Substitutions in a minibinder against the ancillary SecYEG translocon subunit

The target was the ancillary SecYEG translocon subunit from Gammaproteobacteria.

Target sequence: MSTYQTDDEQVEAIKKWWKENGRSVVGGIVLGFLVIGGWQGWQSYQRNQGEAASIVFDSMRQSVASGDFDRALEAGTRLIGDYSGTAYASFAGLEMAKLAYQRGEKSVARNHLQRVVDAAPDKALRELARLRLGQLLLDMKELDALDSLLGTATLSAFAGEFAVLRGDLLVARGDVDGARRAYEEALGKGVDDETLVRMKLVDVGGGSAAS

Starting binder sequence: DEEELEEFRNSPAYQAARREARRSGEEDPDDETVYRRYLRFLRESFPEIKSAREWKEDYLRRKEEEE

In silico complex, binder last:
Amino acid sequence: MSTYQTDDEQVEAIKKWWKENGRSVVGGIVLGFLVIGGWQGWQSYQRNQGEAASIVFDSMRQSVASGDFDRALEAGTRLIGDYSGTAYASFAGLEMAKLAYQRGEKSVARNHLQRVVDAAPDKALRELARLRLGQLLLDMKELDALDSLLGTATLSAFAGEFAVLRGDLLVARGDVDGARRAYEEALGKGVDDETLVRMKLVDVGGGSAAS
Amino acid sequence: DEEELEEFRNSPAYQAARREARRSGEEDPDDETVYRRYLRFLRESFPEIKSAREWKEDYLRRKEEEE
Repeated sequence: MSTYQTDDEQVEAIKKWWKENGRSVVGGIVLGFLVIGGWQGWQSYQRNQGEAASIVFDSMRQSVASGDFDRALEAGTRLIGDYSGTAYASFAGLEMAKLAYQRGEKSVARNHLQRVVDAAPDKALRELARLRLGQLLLDMKELDALDSLLGTATLSAFAGEFAVLRGDLLVARGDVDGARRAYEEALGKGVDDETLVRMKLVDVGGGSAAS
Repeated sequence: DEEELEEFRNSPAYQAARREARRSGEEDPDDETVYRRYLRFLRESFPEIKSAREWKEDYLRRKEEEE
């Protein structure tokens, strides 16, 4: 009962940290990524197309941020259709999947994520898309498809997140002991949202640190 | 892990990240730092489909049903 203030303070501290630090980190990397997307390697192959794609992607992000989902969908469709050879098509695919999910169009979201898994220009981006696809399959209760997806080796950088997803699969199948071991493995390998994983671990009867 | 860094070094994202670090006036960070920043960018830009808030809401609903 008295933990409401502690929970609120913890949430507010996370939000404050994110507001103060996350924008600086994301801003620097996003700007650098956009500059390199238009940079010399792309100028060598698709100079005008790379510049056009970056402008359309900026428009898509602005539309998402302002809640203009019709314009966001239009921009995303253009990126995927007219700029398929660029990394921005993959970024658009990830955004389109989220937008489709929010609109209740889960099959559409699945198709967008699968396309990014198949065609993204770098392994980290493909593996992120595979992770997001697995999370969607879990939400859709497509547990056999999720199991098949998890049978593939991943980058060590995402191993913790995939272990969380394996734990989630095992919870859905009623394997509480397997889920506990998967969440403990995830914490050992490192995860971005450790607090959430510890909550999941407690939920399946594990995690002494959560007590 | 070394194989992951080599894959990243050969990707377009690596050159993007290195140029941005130099433009921002940072010291020359090592490849692992650049890779971690890229992974953070991807996670933050393209977050989970079902958020932690949605999971917590489902959790609380399940606990009410058990009563």

Every structure and change in binding described here was computed, not measured.

We began with tyrosine in place of the binder's Ala13 and serine in place of Thr33, after which predicted binding was essentially unaltered. In helix 2, alanine had only grazed the target's Asp122, while tyrosine lay against Ala87, Pro121 and Asp122. Position 33 stayed off the interface. The extra contact brought no evident benefit, and we kept the starting design.

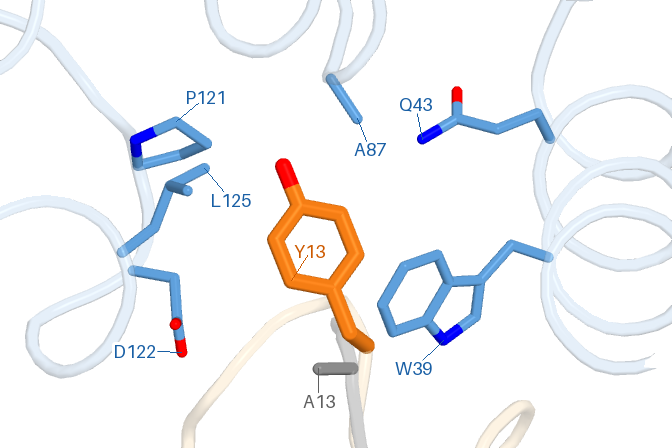
Tyrosine (orange) in place of Ala13 (gray, overlaid on the new pose), with target residues including Ala87, Pro121 and Asp122 in blue. Only one of the repeated predictions is pictured each time, with dashes for its possible hydrogen bonds; only those that persist from model to model count as bonds in the text.

Introducing tryptophan in place of Glu48 and arginine in place of Lys56 kept predicted affinity about level. The loop tryptophan reached beyond the target's Gln135 to Tyr101, Arg132 and Leu136, and the arginine paired with its Asp193. The binder's Pro47 lost a backbone hydrogen bond to target Arg132, perhaps offsetting those gains. Neither substitution was kept.

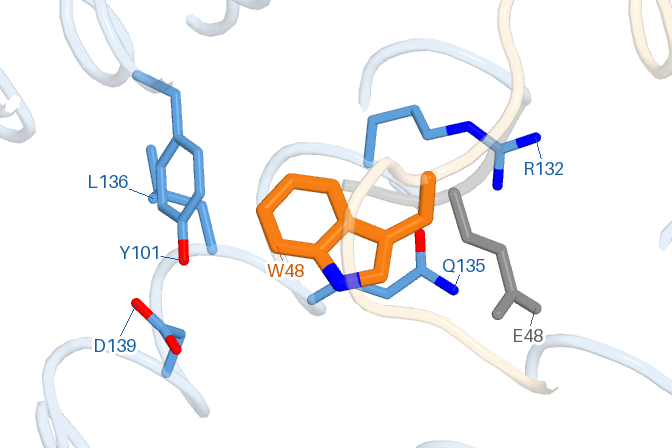
Tryptophan in place of Glu48, with target Tyr101, Arg132, Gln135 and Leu136.

Glycine in place of Ala13, with valine in place of Ile49, was expected to raise affinity. Glycine only brushed the target. The loop valine retained isoleucine's contacts with target Lys98 and Tyr101 and added Ala97 and Leu136, so the shorter side chain may have seated more snugly, though neither substitution was tested alone. This became the best design so far.

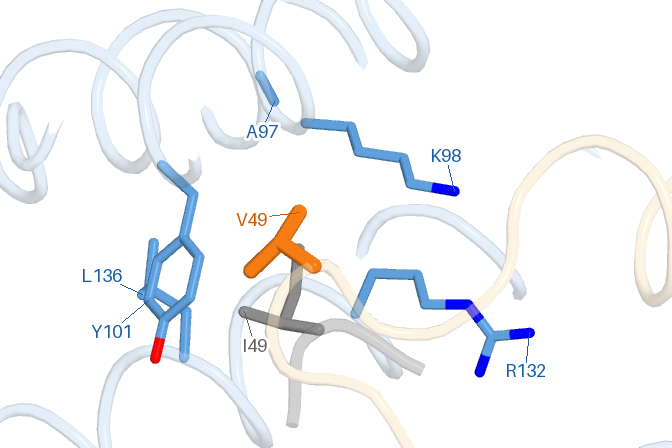
Valine in place of Ile49, with target Ala97, Lys98, Tyr101 and Leu136.

The next step put isoleucine in place of Leu42 and aspartate in place of Pro47. The modelled hold was neither tighter nor looser. In helix 3, isoleucine covered the same hydrophobic target patch of Phe91, Ala124 and Leu125, adding Leu128, while aspartate formed a salt bridge with target Arg132. Contacts were lost elsewhere, and the pair was set aside.

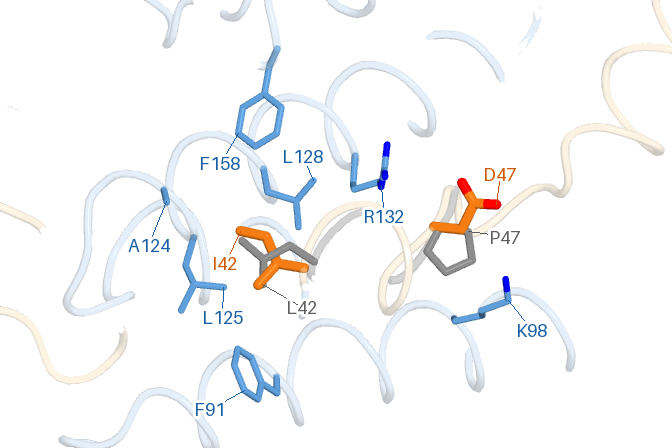
Isoleucine in place of Leu42 and aspartate in place of Pro47, with target Phe91, Leu125, Leu128 and Arg132.

With isoleucine in place of Phe41 and asparagine in place of Trp55, predicted affinity fell. The old rings had rested on the target's Phe91 and Asp139, respectively, and neither smaller replacement made lasting contact. Either loss could have mattered, and both rings stayed.

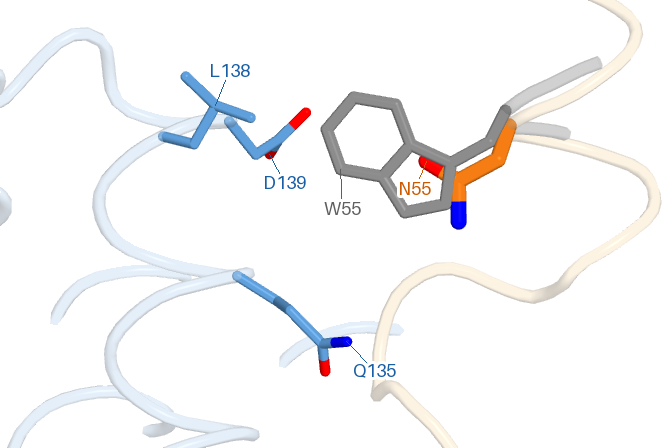
Asparagine in place of Trp55, with target Gln135, Leu138 and Asp139.

After glutamate in place of Asp1, tyrosine in place of Gly13 and phenylalanine in place of Pro47, computed affinity was reduced. Glutamate hardly met the target, but tyrosine hydrogen-bonded to its Ser90, and phenylalanine reached its Ala97, Lys98, Tyr101 and Leu113. Meanwhile the binder's Leu42 left target Phe91, suggesting that the added bulk disturbed existing packing. All three were dropped.

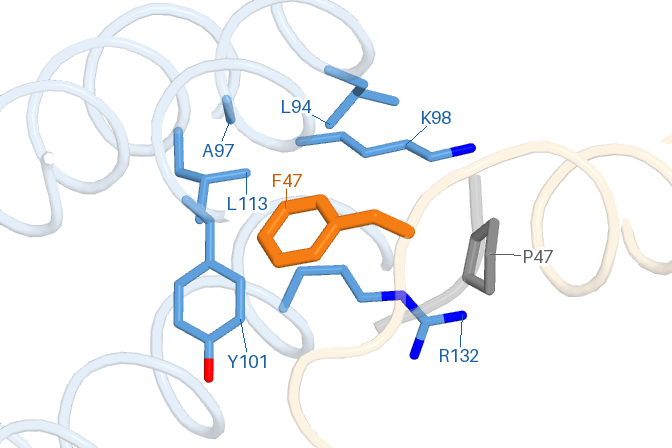
Phenylalanine in place of Pro47, with target Ala97, Lys98, Tyr101 and Leu113.

Following phenylalanine in place of Glu7 and aspartate in place of Ser11, predicted binding weakened. Both new residues engaged the target's Lys123, but aspartate put a negative charge beside its Asp122, where neutral serine had sat. The binder also shifted. Repulsion may have contributed, and the pair was discarded.

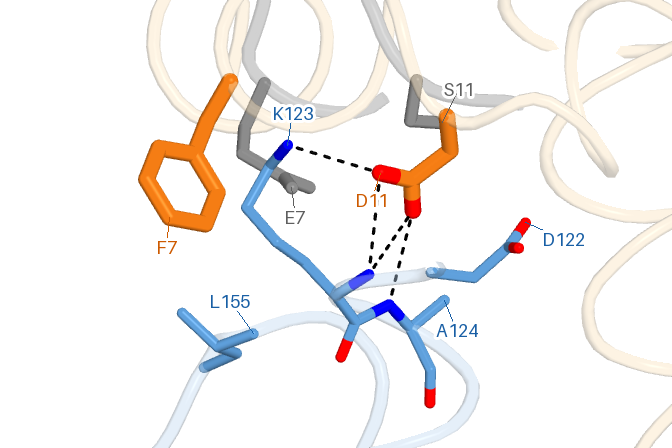
Aspartate in place of Ser11 and phenylalanine in place of Glu7, old binder overlaid on the new pose, with target Asp122, Lys123 and Leu155.

Introducing glutamate in place of Tyr38 and aspartate in place of Pro47 lowered predicted affinity sharply. From helix 3, tyrosine had contacted the target's Phe91 and Ala124 and hydrogen-bonded to its Asp122. The variant could not be placed reliably and was abandoned. Since aspartate at 47 had been tolerated earlier, the likelier cause was trading that ring for an acid near Asp122.

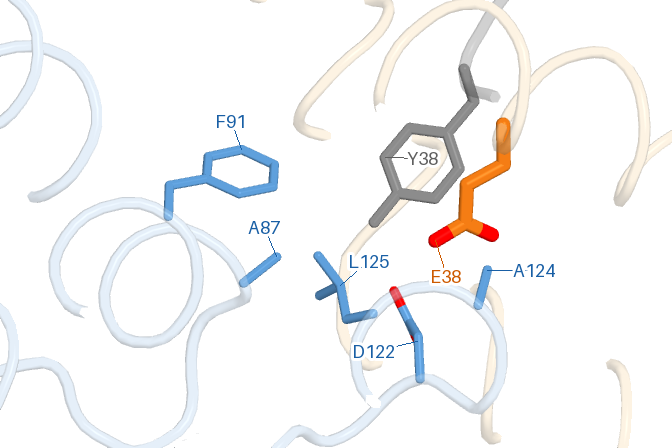
Glutamate in place of Tyr38, with target Phe91, Asp122 and Ala124.

Lysine in place of Glu4, with tyrosine in place of Leu42, was expected to lower affinity greatly. In helix 1, lysine lost glutamate's contacts with target Leu155 and Ser156. Tyrosine touched target Leu125 and Leu128 but gave up Phe91 and Ala124, and the binder moved. A large ring with a polar tip may have suited that patch poorly. Neither went forward.

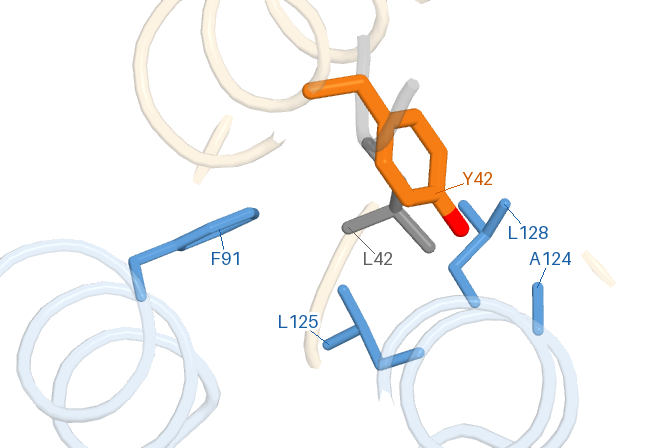
Tyrosine in place of Leu42, with target Phe91, Ala124, Leu125 and Leu128.

Then came isoleucine in place of Pro12, tyrosine in place of Glu20 and phenylalanine in place of Leu42. The modelled hold was looser. Isoleucine lost proline's contact with target Pro121, position 20 remained unengaged, and phenylalanine kept leucine's partners in a shifted pose. The causes could not be separated, and none was retained.

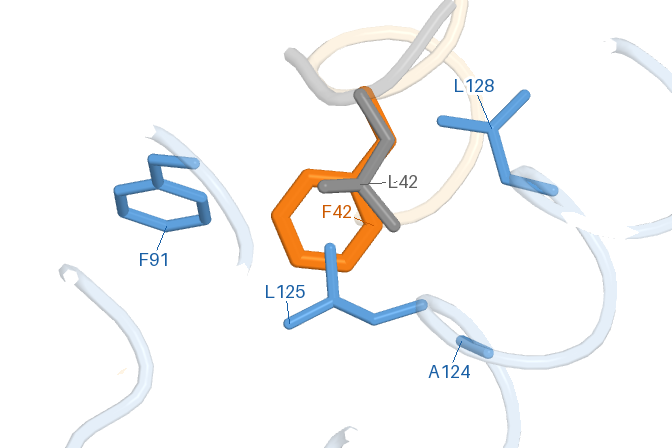
Phenylalanine in place of Leu42, with target Phe91, Ala124 and Leu125.

With leucine in place of Glu4, proline in place of Glu48 and arginine in place of Lys63, predicted affinity rose. Leucine gave up hydrogen bonds to target Ser156 but offered Leu155 a hydrophobic partner. Proline met target Arg132 as well as Gln135. In helix 4, arginine preserved the salt bridge to target Asp203 and also lay against Met199. Better packing plausibly helped, and all three entered the best design so far.

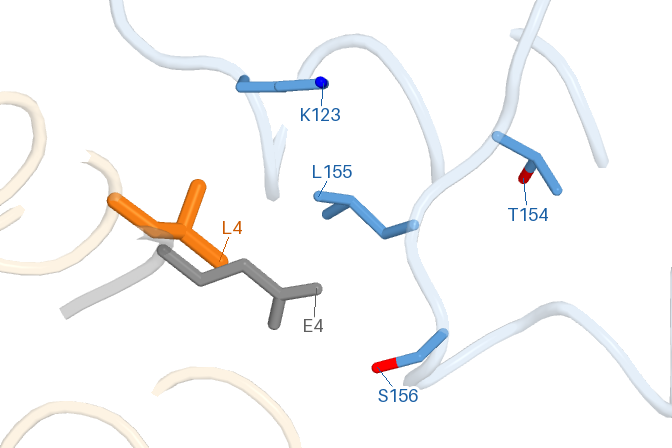
Leucine in place of Glu4, with target Lys123, Leu155 and Ser156.

After phenylalanine in place of Pro12 and arginine in place of Tyr38, computed affinity was reduced. Phenylalanine lost proline's seat on target Thr86, Ala87 and Pro121. Arginine only skimmed target Phe91 and Asp122, so an opposite charge apparently could not reproduce tyrosine's packing and hydrogen bond. Both were dropped.

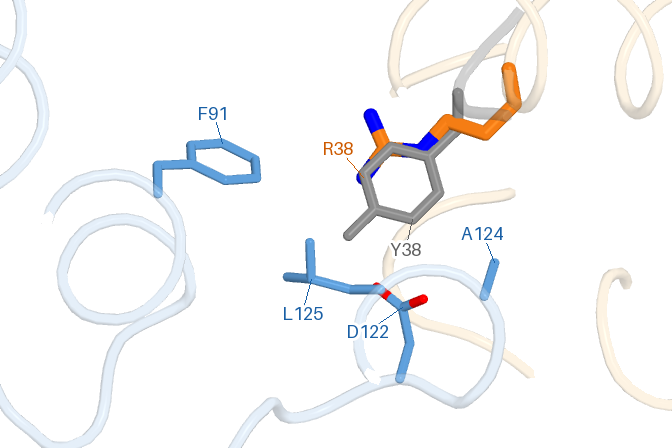
Arginine in place of Tyr38, with target Phe91, Asp122 and Ala124.

Following glutamate in place of Gln15 and alanine in place of Pro29, predicted binding was enhanced. Glutamine had grazed target Gln46, and glutamate was similarly peripheral, near Arg47, Gly50, Glu51 and Tyr88. Loop position 29 stayed out of contact. The binder's Arg19 gained a hydrogen bond to the backbone of target Gly50, but the contacts explained little else. Both substitutions joined the best design so far.

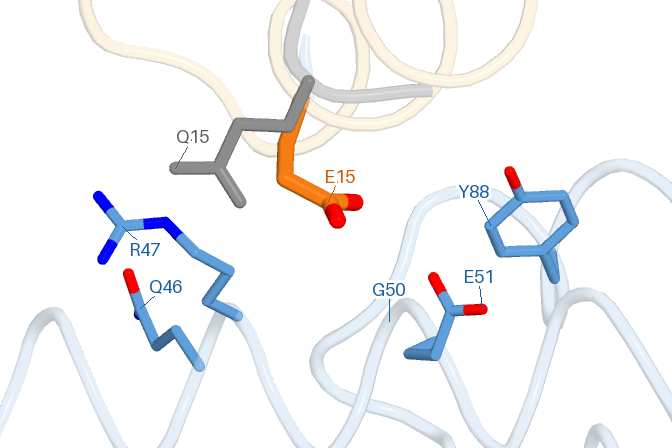
Glutamate in place of Gln15, with target Arg47, Gly50, Glu51 and Tyr88.

Introducing histidine in place of Arg23 and isoleucine in place of Leu42 left predicted affinity much the same. Histidine lost arginine's hydrogen bond to target Ser54 and salt bridge with Asp58, while isoleucine exchanged target Phe91 for Leu128. Those polar links seemed dispensable here, but the pair was not adopted.

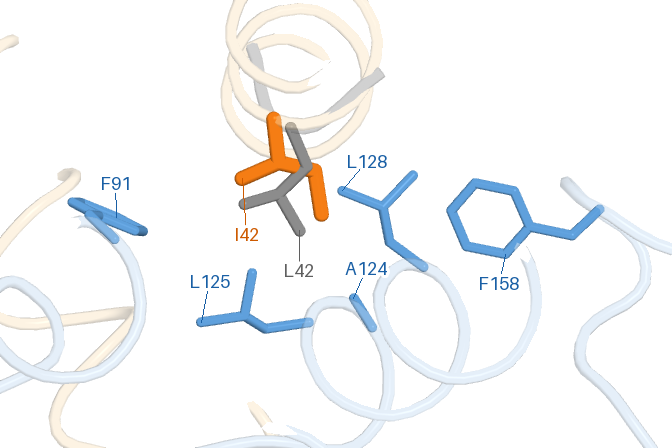
Isoleucine in place of Leu42, with target Phe91, Ala124, Leu125 and Leu128.

Glutamine in place of Glu15, with arginine in place of Phe41, was expected to leave affinity about intact. Neither new residue held steady contact, and position 41 let go of target Phe91. A new salt bridge between binder Arg22 and target Glu51 may have compensated. The best design so far stood.

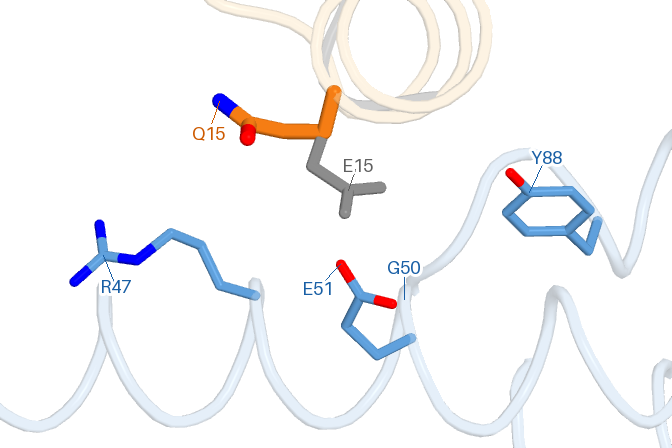
Glutamine in place of Glu15, with target Arg47, Gly50, Glu51 and Tyr88.

Another step put histidine in place of Glu15, tryptophan in place of Tyr59 and glutamate in place of Arg63. The modelled hold was looser. Histidine found no stable partner. Tryptophan kept target Met199 and the hydrogen bond to Asp203 but lost Leu196 and Lys200. Glutamate lost arginine's packing and salt bridge, as one might expect of an acid facing Asp203. None was kept.

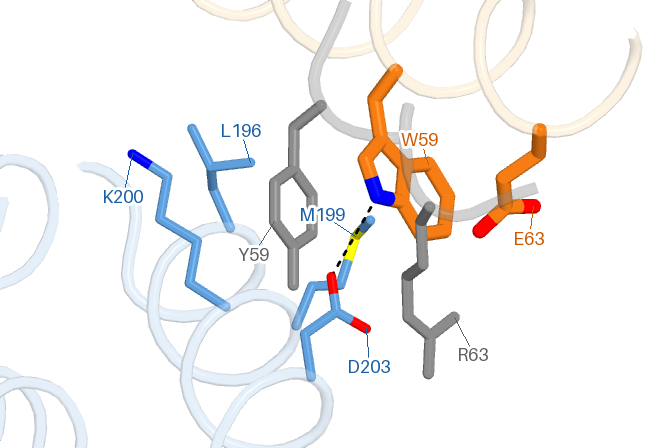
Tryptophan in place of Tyr59 and glutamate in place of Arg63, with target Leu196, Met199, Lys200 and Asp203.

The best design overall therefore carried Leu4, Gly13, Glu15, Ala29, Pro48, Val49 and Arg63. It was predicted to bind far better than the start, with a confidently modelled interface.

Final binder sequence: DEELLEEFRNSPGYEAARREARRSGEEDADDETVYRRYLRFLRESFPPVKSAREWKEDYLRRREEEE

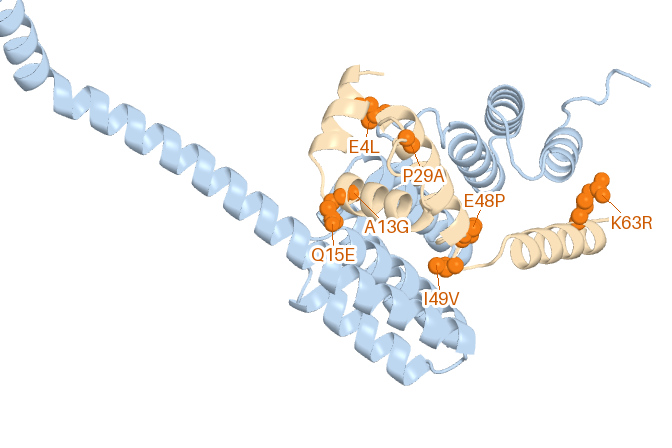
The final complex, with the target pale blue, the binder pale orange and side chains that differ from the start as orange spheres.

So what did this target want? The predictions favored a hydrophobic center over its Phe91, Ala124, Leu125 and Leu128, supplied by the binder's Tyr38, Leu42 and Phe46, with the tyrosine also hydrogen-bonding to target Asp122. Binder position 42 accepted leucine or isoleucine, Phe41 appeared replaceable, and Phe46 was never varied. Around that center, the favored binder had leucine at 4 against target Leu155, compact residues at 12, 13, 48 and 49, and tyrosine at 59 with a positive side chain at 63 facing target Asp203.

The predictions disfavored acids near the target's Asp122 or Asp203, aromatic rings at binder position 42, and replacing the binder's Tyr38 or Pro12. Because substitutions always came in groups, each preference remained an inference, but extra bulk and extra contacts did not reliably improve predicted binding.